# Fitting a nanobody to the surface of NsrR

This site asked a binder to handle several kinds of chemistry at once: an arginine among acidic residues, a greasy patch of leucine and tryptophan, and exposed backbone able to form hydrogen bonds. The target was NsrR, an HTH-type transcriptional repressor from Streptomyces coelicolor, and the binder was a 125-residue nanobody. All structures and binding effects here were computed, not measured.

Target sequence: MRLTKFTDLALRSLMRLAVVRDGDEPLATREVAEVVGVPYTHAAKAITRLQHLGVVEARRGRGGGLTLTDLGRRVSVGWLVRELEGEAEVVDCEGDNPCPLRGACRLRRALRDAQEAFYAALDPLTVTDLVAAPTGPVLLGLTDRPSG

Starting nanobody: QVQLQESGGGLVQAGGSLRLSCTTSGFLSSLSLISWFRQAPGEEREFVGEILLASFPPRYADSVKGRFTISRDNAKNTFYLQMNSLKTEDTAVYYCARAEYKGNKYPTLEDYDPWGQGTQVTVSS

A model of the two together, with the target as the first chain:
Amino acid sequence: MRLTKFTDLALRSLMRLAVVRDGDEPLATREVAEVVGVPYTHAAKAITRLQHLGVVEARRGRGGGLTLTDLGRRVSVGWLVRELEGEAEVVDCEGDNPCPLRGACRLRRALRDAQEAFYAALDPLTVTDLVAAPTGPVLLGLTDRPSG
Amino acid sequence: QVQLQESGGGLVQAGGSLRLSCTTSGFLSSLSLISWFRQAPGEEREFVGEILLASFPPRYADSVKGRFTISRDNAKNTFYLQMNSLKTEDTAVYYCARAEYKGNKYPTLEDYDPWGQGTQVTVSS
């Protein structure tokens, strides 16, 4: 089981936003893209998705930028991963050549159970949990470096 | 259209336990808050606890922490309020209600829609 690059990017963006302290300047999308190490357009797409979920807020004007919302601090990582990955099954039994065992396949059921166990392990975590030491300090250190 | 229906109320002795159910129909988004409130005669509705479908764990009013537990059964579209170590001051009509939780705005009482019809819980001494 492997997360998509989009989900990984979205989670790392949330983690960077979560380490911003009260009183610190909010981040621009460009700064998030630099820390996560992706092109601006990829970071912008992820941020837009996170805004639609209500977990990120963007403010314009003086003192503006990106922040993690109160909802964003509260939601589970398991929920975030499910939302970002969608409901696609591990195997495609309904494609152009449907599996003749669909509806009765023990492998399909076993893989669904494994997928649910993967998400269930993440359900108790929040983004704030993921940025506890040592991860949070490392993320803050990345913002002090010029990136090449 | 979302509808909520409470059940499981009744008479119980102090120190006893009771489990309330809130059965839902219609679509609940992952950003729905399902909350329990209670109202004693002559009093205003009091928050008891909540579950945000996108989050873990439930949250509770201080007066019920450690005694009440909210849980969910997705297969039955039902939320439970398990009430243990009941006291006479827990006597009230119990309601479940739904609100949407968005961004930085925690719902106020007026943001809840719909409400269930309520179920009476009576705790005798």
């Amino acid at each position: 089981m492997r997360l998509t690059k989009f989900t990984d990017l979205a989670l790392r963006s949330l983690m960077r936003l979560a380490v911003v302290r009260d009183g610190d300047e909010p981040l621009a999308t460009r700064e998030v893209a630099e820390v996560v190490g992706v092109p601006y357009t990829h970071a912008a797409k992820a941020i837009t998705r996170l805004q639609h979920l209500g977990v990120v807020e963007a403010r314009r004007g003086r003192g503006g930028g990106l922040t993690l919302t109160d909802l964003g601090r509260r939601v589970s990582v398991g929920w975030l991963v499910r939302e970002l990955e969608g409901e696609a099954e591990v195997v495609d039994c309904e494609g152009d050549n449907p599996c003749p065992l669909r509806g009765a396949c023990r492998l399909r059921r076993a893989l669904r159970d494994a997928q649910e166990a993967f998400y269930a392990a993440l359900d108790p975590l929040t983004v704030t949990d993921l940025v506890a030491a040592p991860t949070g300090p490392v993320l803050l250190g990345l913002t002090d470096r010029p990136s090449g | 259209q979302v509808q909520l229906q409470e059940s499981g109320g009744g008479l119980v002795q102090a120190g006893g336990s009771l489990r309330l159910s809130c059965t839902t129909s219609g679509f609940l988004s992952s950003l729905s808050l399902i909350s329990w409130f209670r109202q004693a005669p002559g009093e205003e509705r009091e928050f008891v606890g909540e579950i945000l479908l996108a989050s873990f764990p439930p949250r509770y009013a201080d007066s019920v922490k450690g005694r009440f537990t909210i849980s969910r059964d997705n297969a039955k579209n039902t939320f439970y309020l398990q009430m243990n170590s009941l006291k006479t001051e827990d006597t009230a009509v119990y309601y479940c209600a739904r609100a949407e939780y968005k961004g930085n705005k925690y719902p106020t009482l007026e943001d809840y829609d719909p409400w269930g019809q309520g179920t009476q819980v009576t705790v005798s001494s």

Numbering is sequential along each chain, not by an antibody scheme. Each variant was built on the best design so far, called the incumbent.

In the starting model, the binder's CDR1 loop met target L71 and W79. CDR2 lay along target R74, V75 and S76, with binder E50 forming a salt bridge to R74. CDR3 reached the region around target T69 and L71.

## 1. G to L at position 103

With this edit, the binder was predicted to bind far less readily. The backbone of binder G103, in CDR3, had hydrogen-bonded to that of target L71, whereas the variant could not be placed reliably. Glycine allows close approach and unusual backbone angles, and leucine may have prevented either. The edit was dropped.

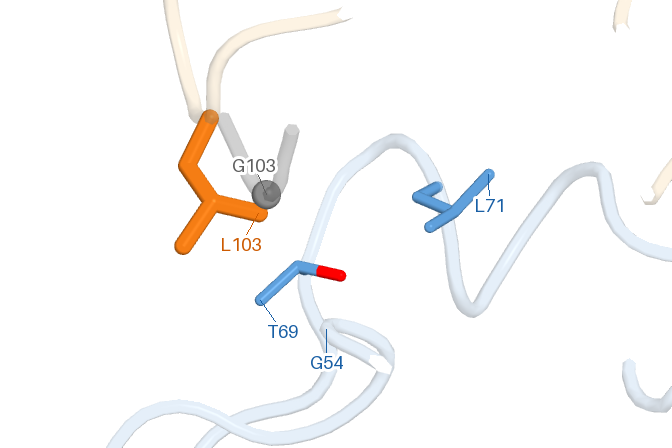
G to L at position 103 near target G54, T69 and L71, with the old side chain gray, the new one orange and target residues blue. Throughout, dashed lines are the polar contacts of just the one model drawn; the discussion ignores those that don't recur across predictions.

## 2. A to V at position 54

This edit greatly destabilized the modelled complex and was rejected. Binder A54, in CDR2, had rested against target V75 and W79 while making a backbone hydrogen bond with S76. Valine yielded no trustworthy arrangement, suggesting that its branch was too bulky even for these hydrophobic neighbours.

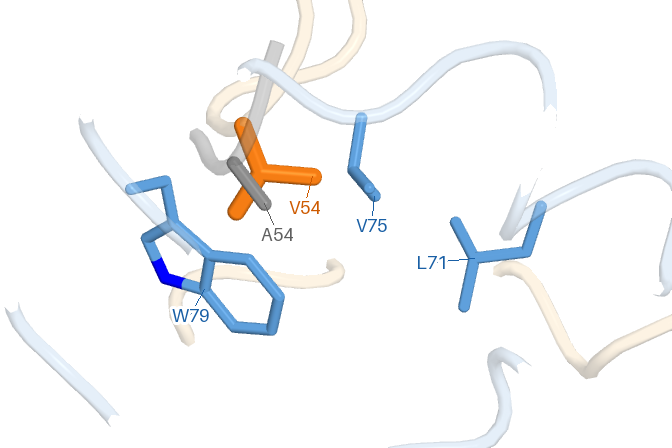
A to V at position 54, with target L71, V75 and W79.

## 3. L to D at position 52

Against the incumbent, this variant lost heavily on predicted affinity. Binder L52, in CDR2, had lain against target R74, and with aspartate the binding geometry became uncertain. An acid can look attractive beside arginine, but binder E50 already supplied one. Aspartate probably sacrificed nonpolar contact while adding a charge that was costly to bury. Leucine stayed.

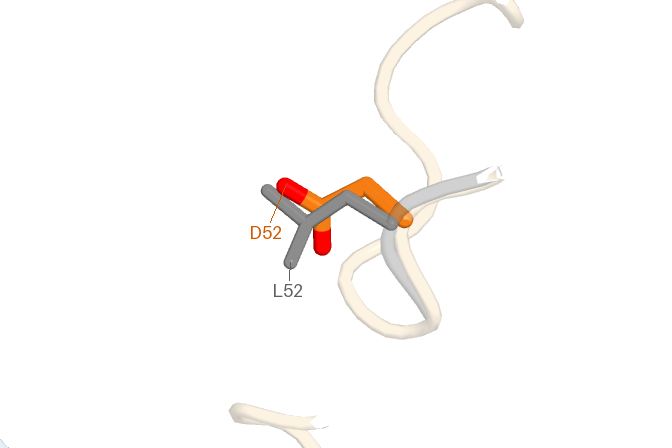
L to D at position 52, with the old binder laid onto the new pose and no target residue near enough to draw.

## 4. S to E at position 55

Here the edit sharply diminished predicted binding. Binder S55, in CDR2, had touched target R74 and hydrogen-bonded to its backbone. No dependable complex emerged with glutamate, which is longer and cannot donate a hydrogen bond as serine's hydroxyl can. It may simply not have fitted so near the target backbone, and it was discarded.

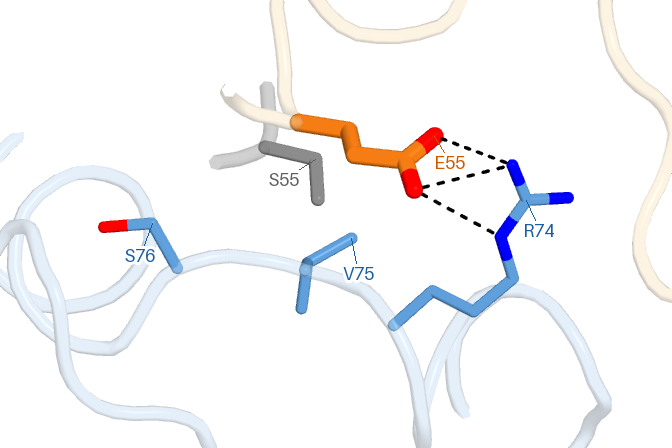
S to E at position 55, with target R74, V75 and S76.

## 5. L to G at position 31

Carrying this edit, the binder was expected to engage NsrR much less readily. Binder L31, in CDR1, had covered target L71 and W79, but the glycine variant found no convincing placement. Lost hydrophobic cover and a looser loop were both plausible causes. The incumbent stood.

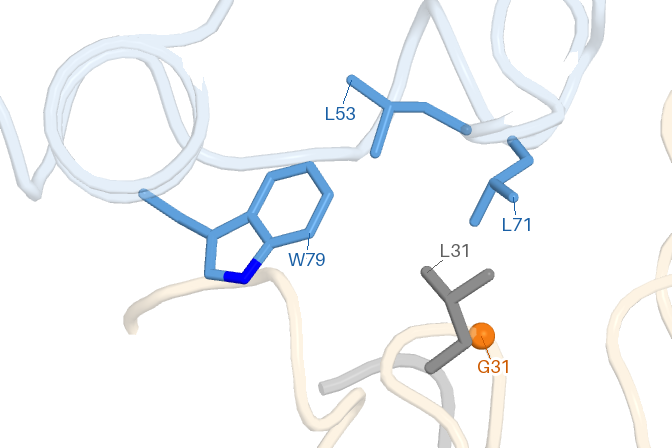
L to G at position 31, with target L53, L71 and W79.

## 6. F to A at position 56

The computed outcome was a less stable complex. Binder F56, in CDR2, had leaned on target D123, while alanine met R74 instead. Binder L52 and S55 gained contacts, but the S30 hydrogen bond and L31 contact with target W79 disappeared, as did the backbone bond from binder A54 to target S76. Removing the ring seemed to shift the wider interface, and the edit was not kept.

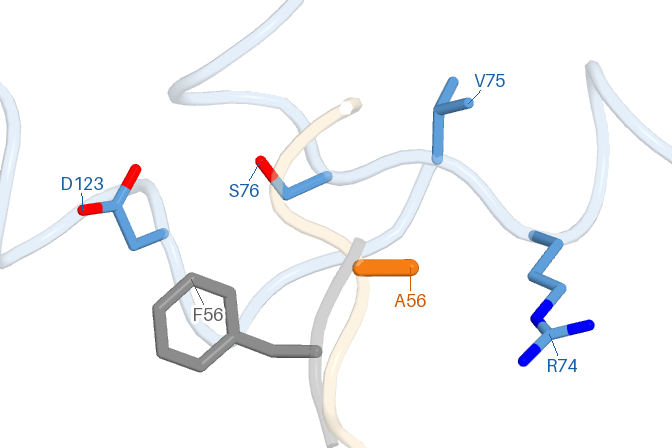
F to A at position 56, with target R74, V75, S76 and D123.

## 7. S to W at position 55

This variant fell far behind the incumbent on predicted affinity and was set aside. Binder S55 had fitted against target R74 and its backbone, whereas tryptophan left the binder without a credible position. As with glutamate, crowding was a reasonable explanation.

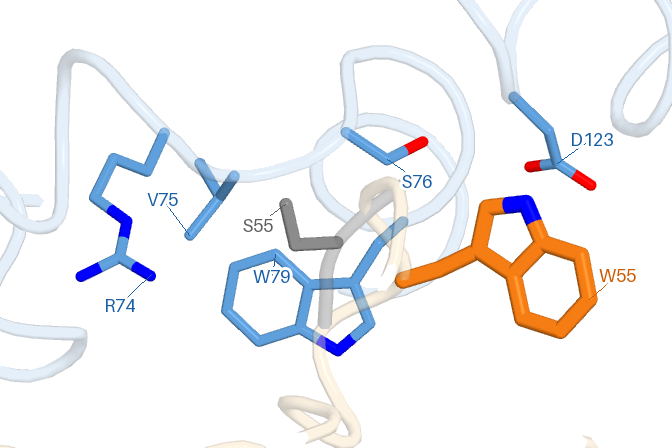
S to W at position 55, with target R74, V75, S76, W79 and D123.

## 8. A to I at position 54

Modelled binding was greatly diminished by this edit. The snug fit of binder A54 against target V75 and W79 gave way to an unreliable model. Isoleucine, like valine, branches next to the backbone, so both may have held the loop too far away to bond with target S76. Alanine stayed.

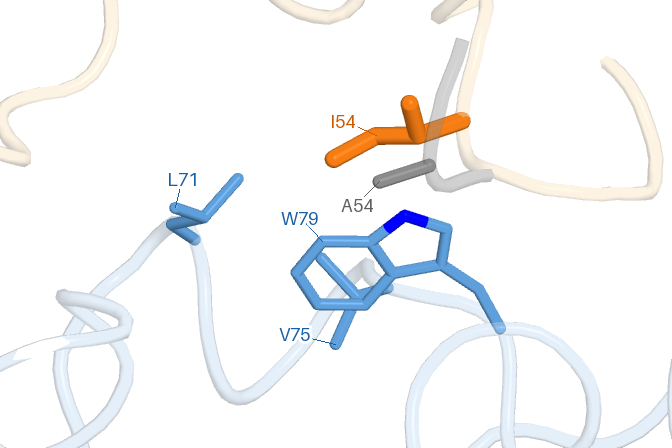
A to I at position 54, with target L71, V75 and W79.

## 9. S to G at position 55

With this edit, the binder was predicted to bind more readily. Glycine gave up serine's hydrogen bond and only grazed target R74, V75 and S76. Next door, however, binder F56 left target D123 and gained a backbone-to-backbone hydrogen bond with R74. Removing the side chain apparently let the main chains pair more closely, consistent with the poor showing of larger residues. This variant became the incumbent.

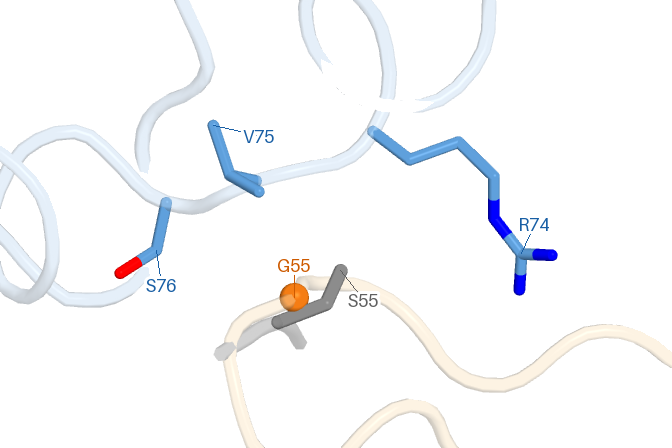
S to G at position 55, with target R74, V75 and S76.

## 10. F to V at position 56

This edit probably destabilized the predicted complex. Binder F56 had contacted target P124 and bonded to the R74 backbone. Valine touched target S76, P124, L125 and T126 but lacked that bond. Elsewhere, binder L52 gained contact with target L71, and binder N104 lost its hydrogen bond to target E57. The broader packing may not have repaid the lost bonds, and the incumbent remained.

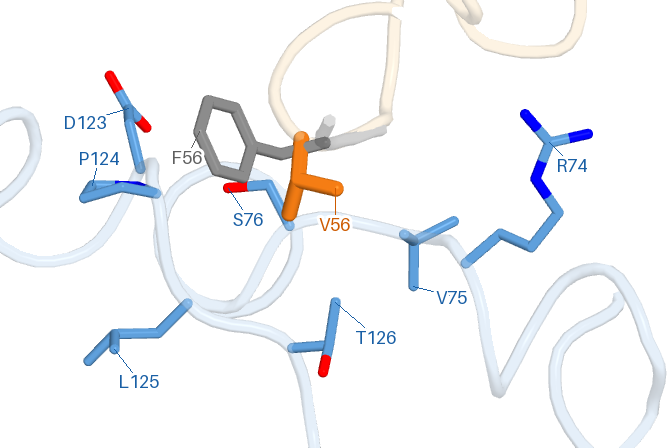
F to V at position 56, with target R74 to S76 and D123 to T126.

## 11. F to V at position 56, P to N at position 57 and T to P at position 108

Against the incumbent, this combination won on predicted affinity. Binder V56 now preserved the backbone bond that F56 had made with target R74, while nestling against S76, P124 and T126. Binder R59 also gained a salt bridge with target D70.

Binder N57 only brushed target R74, where proline had made no lasting contact, and position 108 in CDR3 had no steady contact before or after. These edits may have altered loop shape, since proline restricts the backbone, but neither was tested alone. All three were carried forward together.

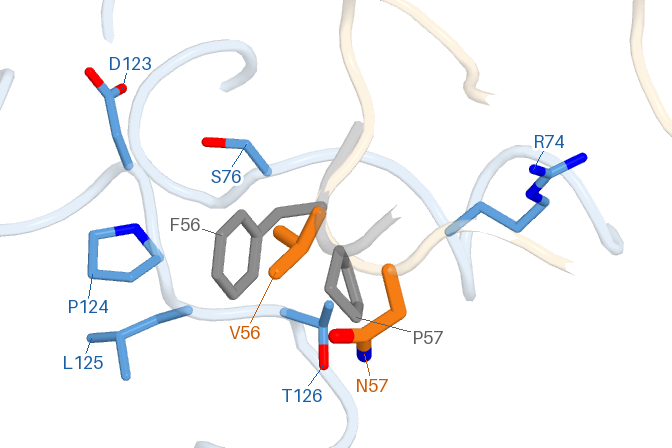
F to V at position 56 and P to N at position 57, with target R74, S76 and D123 to T126.

## 12. N to Y at position 104

Predicted binding was essentially unaffected by this edit. Binder N104, in CDR3, had hydrogen-bonded to target E57 and touched T69, while tyrosine merely skimmed D70. The contacts did not explain the tie, though it suggested that those interactions were dispensable. Asparagine was retained.

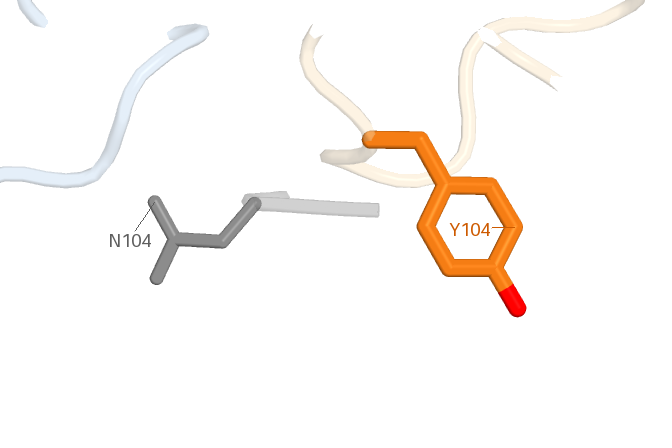
N to Y at position 104, with the old binder laid onto the new pose and no target residue near enough to draw.

## 13. L to I at position 33

After this edit, the binder was expected to bind slightly more readily. Binder L33, in CDR1, had made glancing contact with target R74, and isoleucine made no persistent contact. The small gain thus had no clear source at the interface and might have reflected packing within the nanobody. The edit was kept.

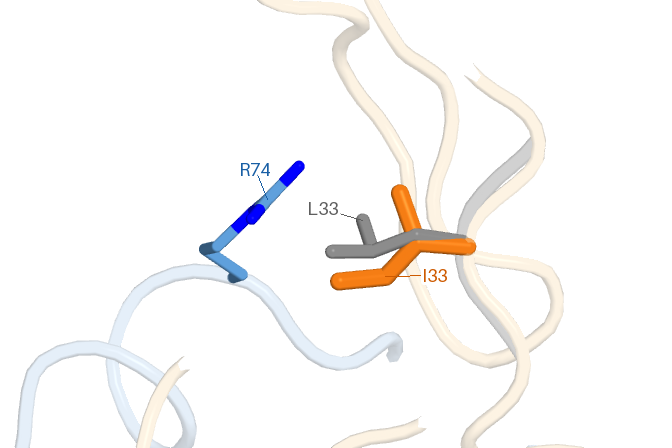
L to I at position 33, with target R74.

## 14. L to V at position 31

This edit left the computed stability of the complex about unchanged. Binder V31 kept leucine's contact with target L71 but no longer reached W79. Binder L52 also met target L71, and binder N104 traded target G54 for E57. Unlike glycine, valine seemed to preserve enough hydrophobic cover, but it did not displace the incumbent.

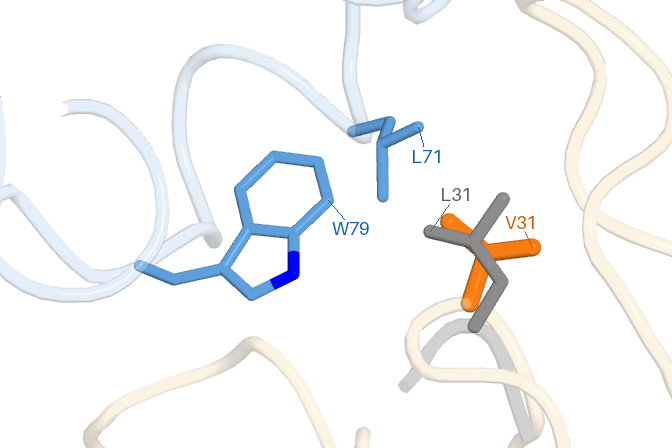
L to V at position 31, with target L71 and W79.

## The final design

The best design overall was variant 13, predicted to bind far better than the start. It carried L to I at position 33, S to G at position 55, F to V at position 56, P to N at position 57 and T to P at position 108. Its interface was modelled with confidence.

Final nanobody: QVQLQESGGGLVQAGGSLRLSCTTSGFLSSLSIISWFRQAPGEEREFVGEILLAGVNPRYADSVKGRFTISRDNAKNTFYLQMNSLKTEDTAVYYCARAEYKGNKYPPLEDYDPWGQGTQVTVSS

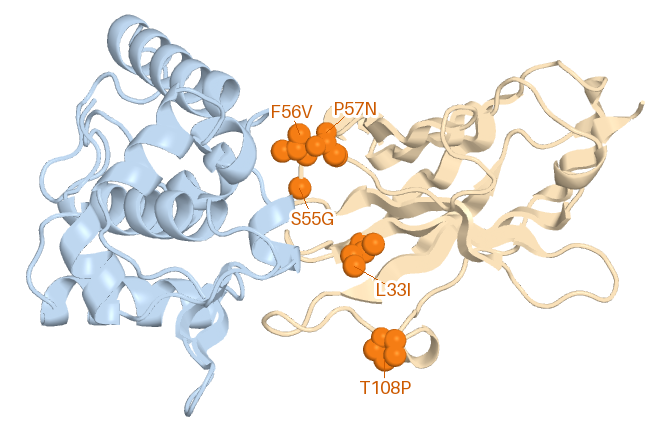
The whole final complex, with the target pale blue, the binder pale orange and side chains that differ from the start as orange spheres.

## What this target wants from a binder

The predictions favored close backbone pairing between CDR2 and target R74 and S76. That meant alanine at binder position 54 and glycine at 55. Valine at 56 lay against target P124 and T126, but was favored only alongside the edits at 57 and 108.

Around this core, the models favored a hydrophobic side chain, leucine or valine, at binder position 31 over target L71, along with leucine at 52 against target R74 and glycine at 103. In the final model, binder S30 hydrogen-bonded to target W79, binder Y101 hydrogen-bonded to target D70 and R74, and binder E50 and R59 formed salt bridges with target R74 and D70, respectively. Those positions were never varied, so their importance remained untested. Position 104 tolerated tyrosine.

The predictions argued against adding bulk at binder positions 54, 55 or 103, cutting back to glycine at 31 or alanine at 56, and placing an acid at 52 or 55 merely because an arginine lay nearby.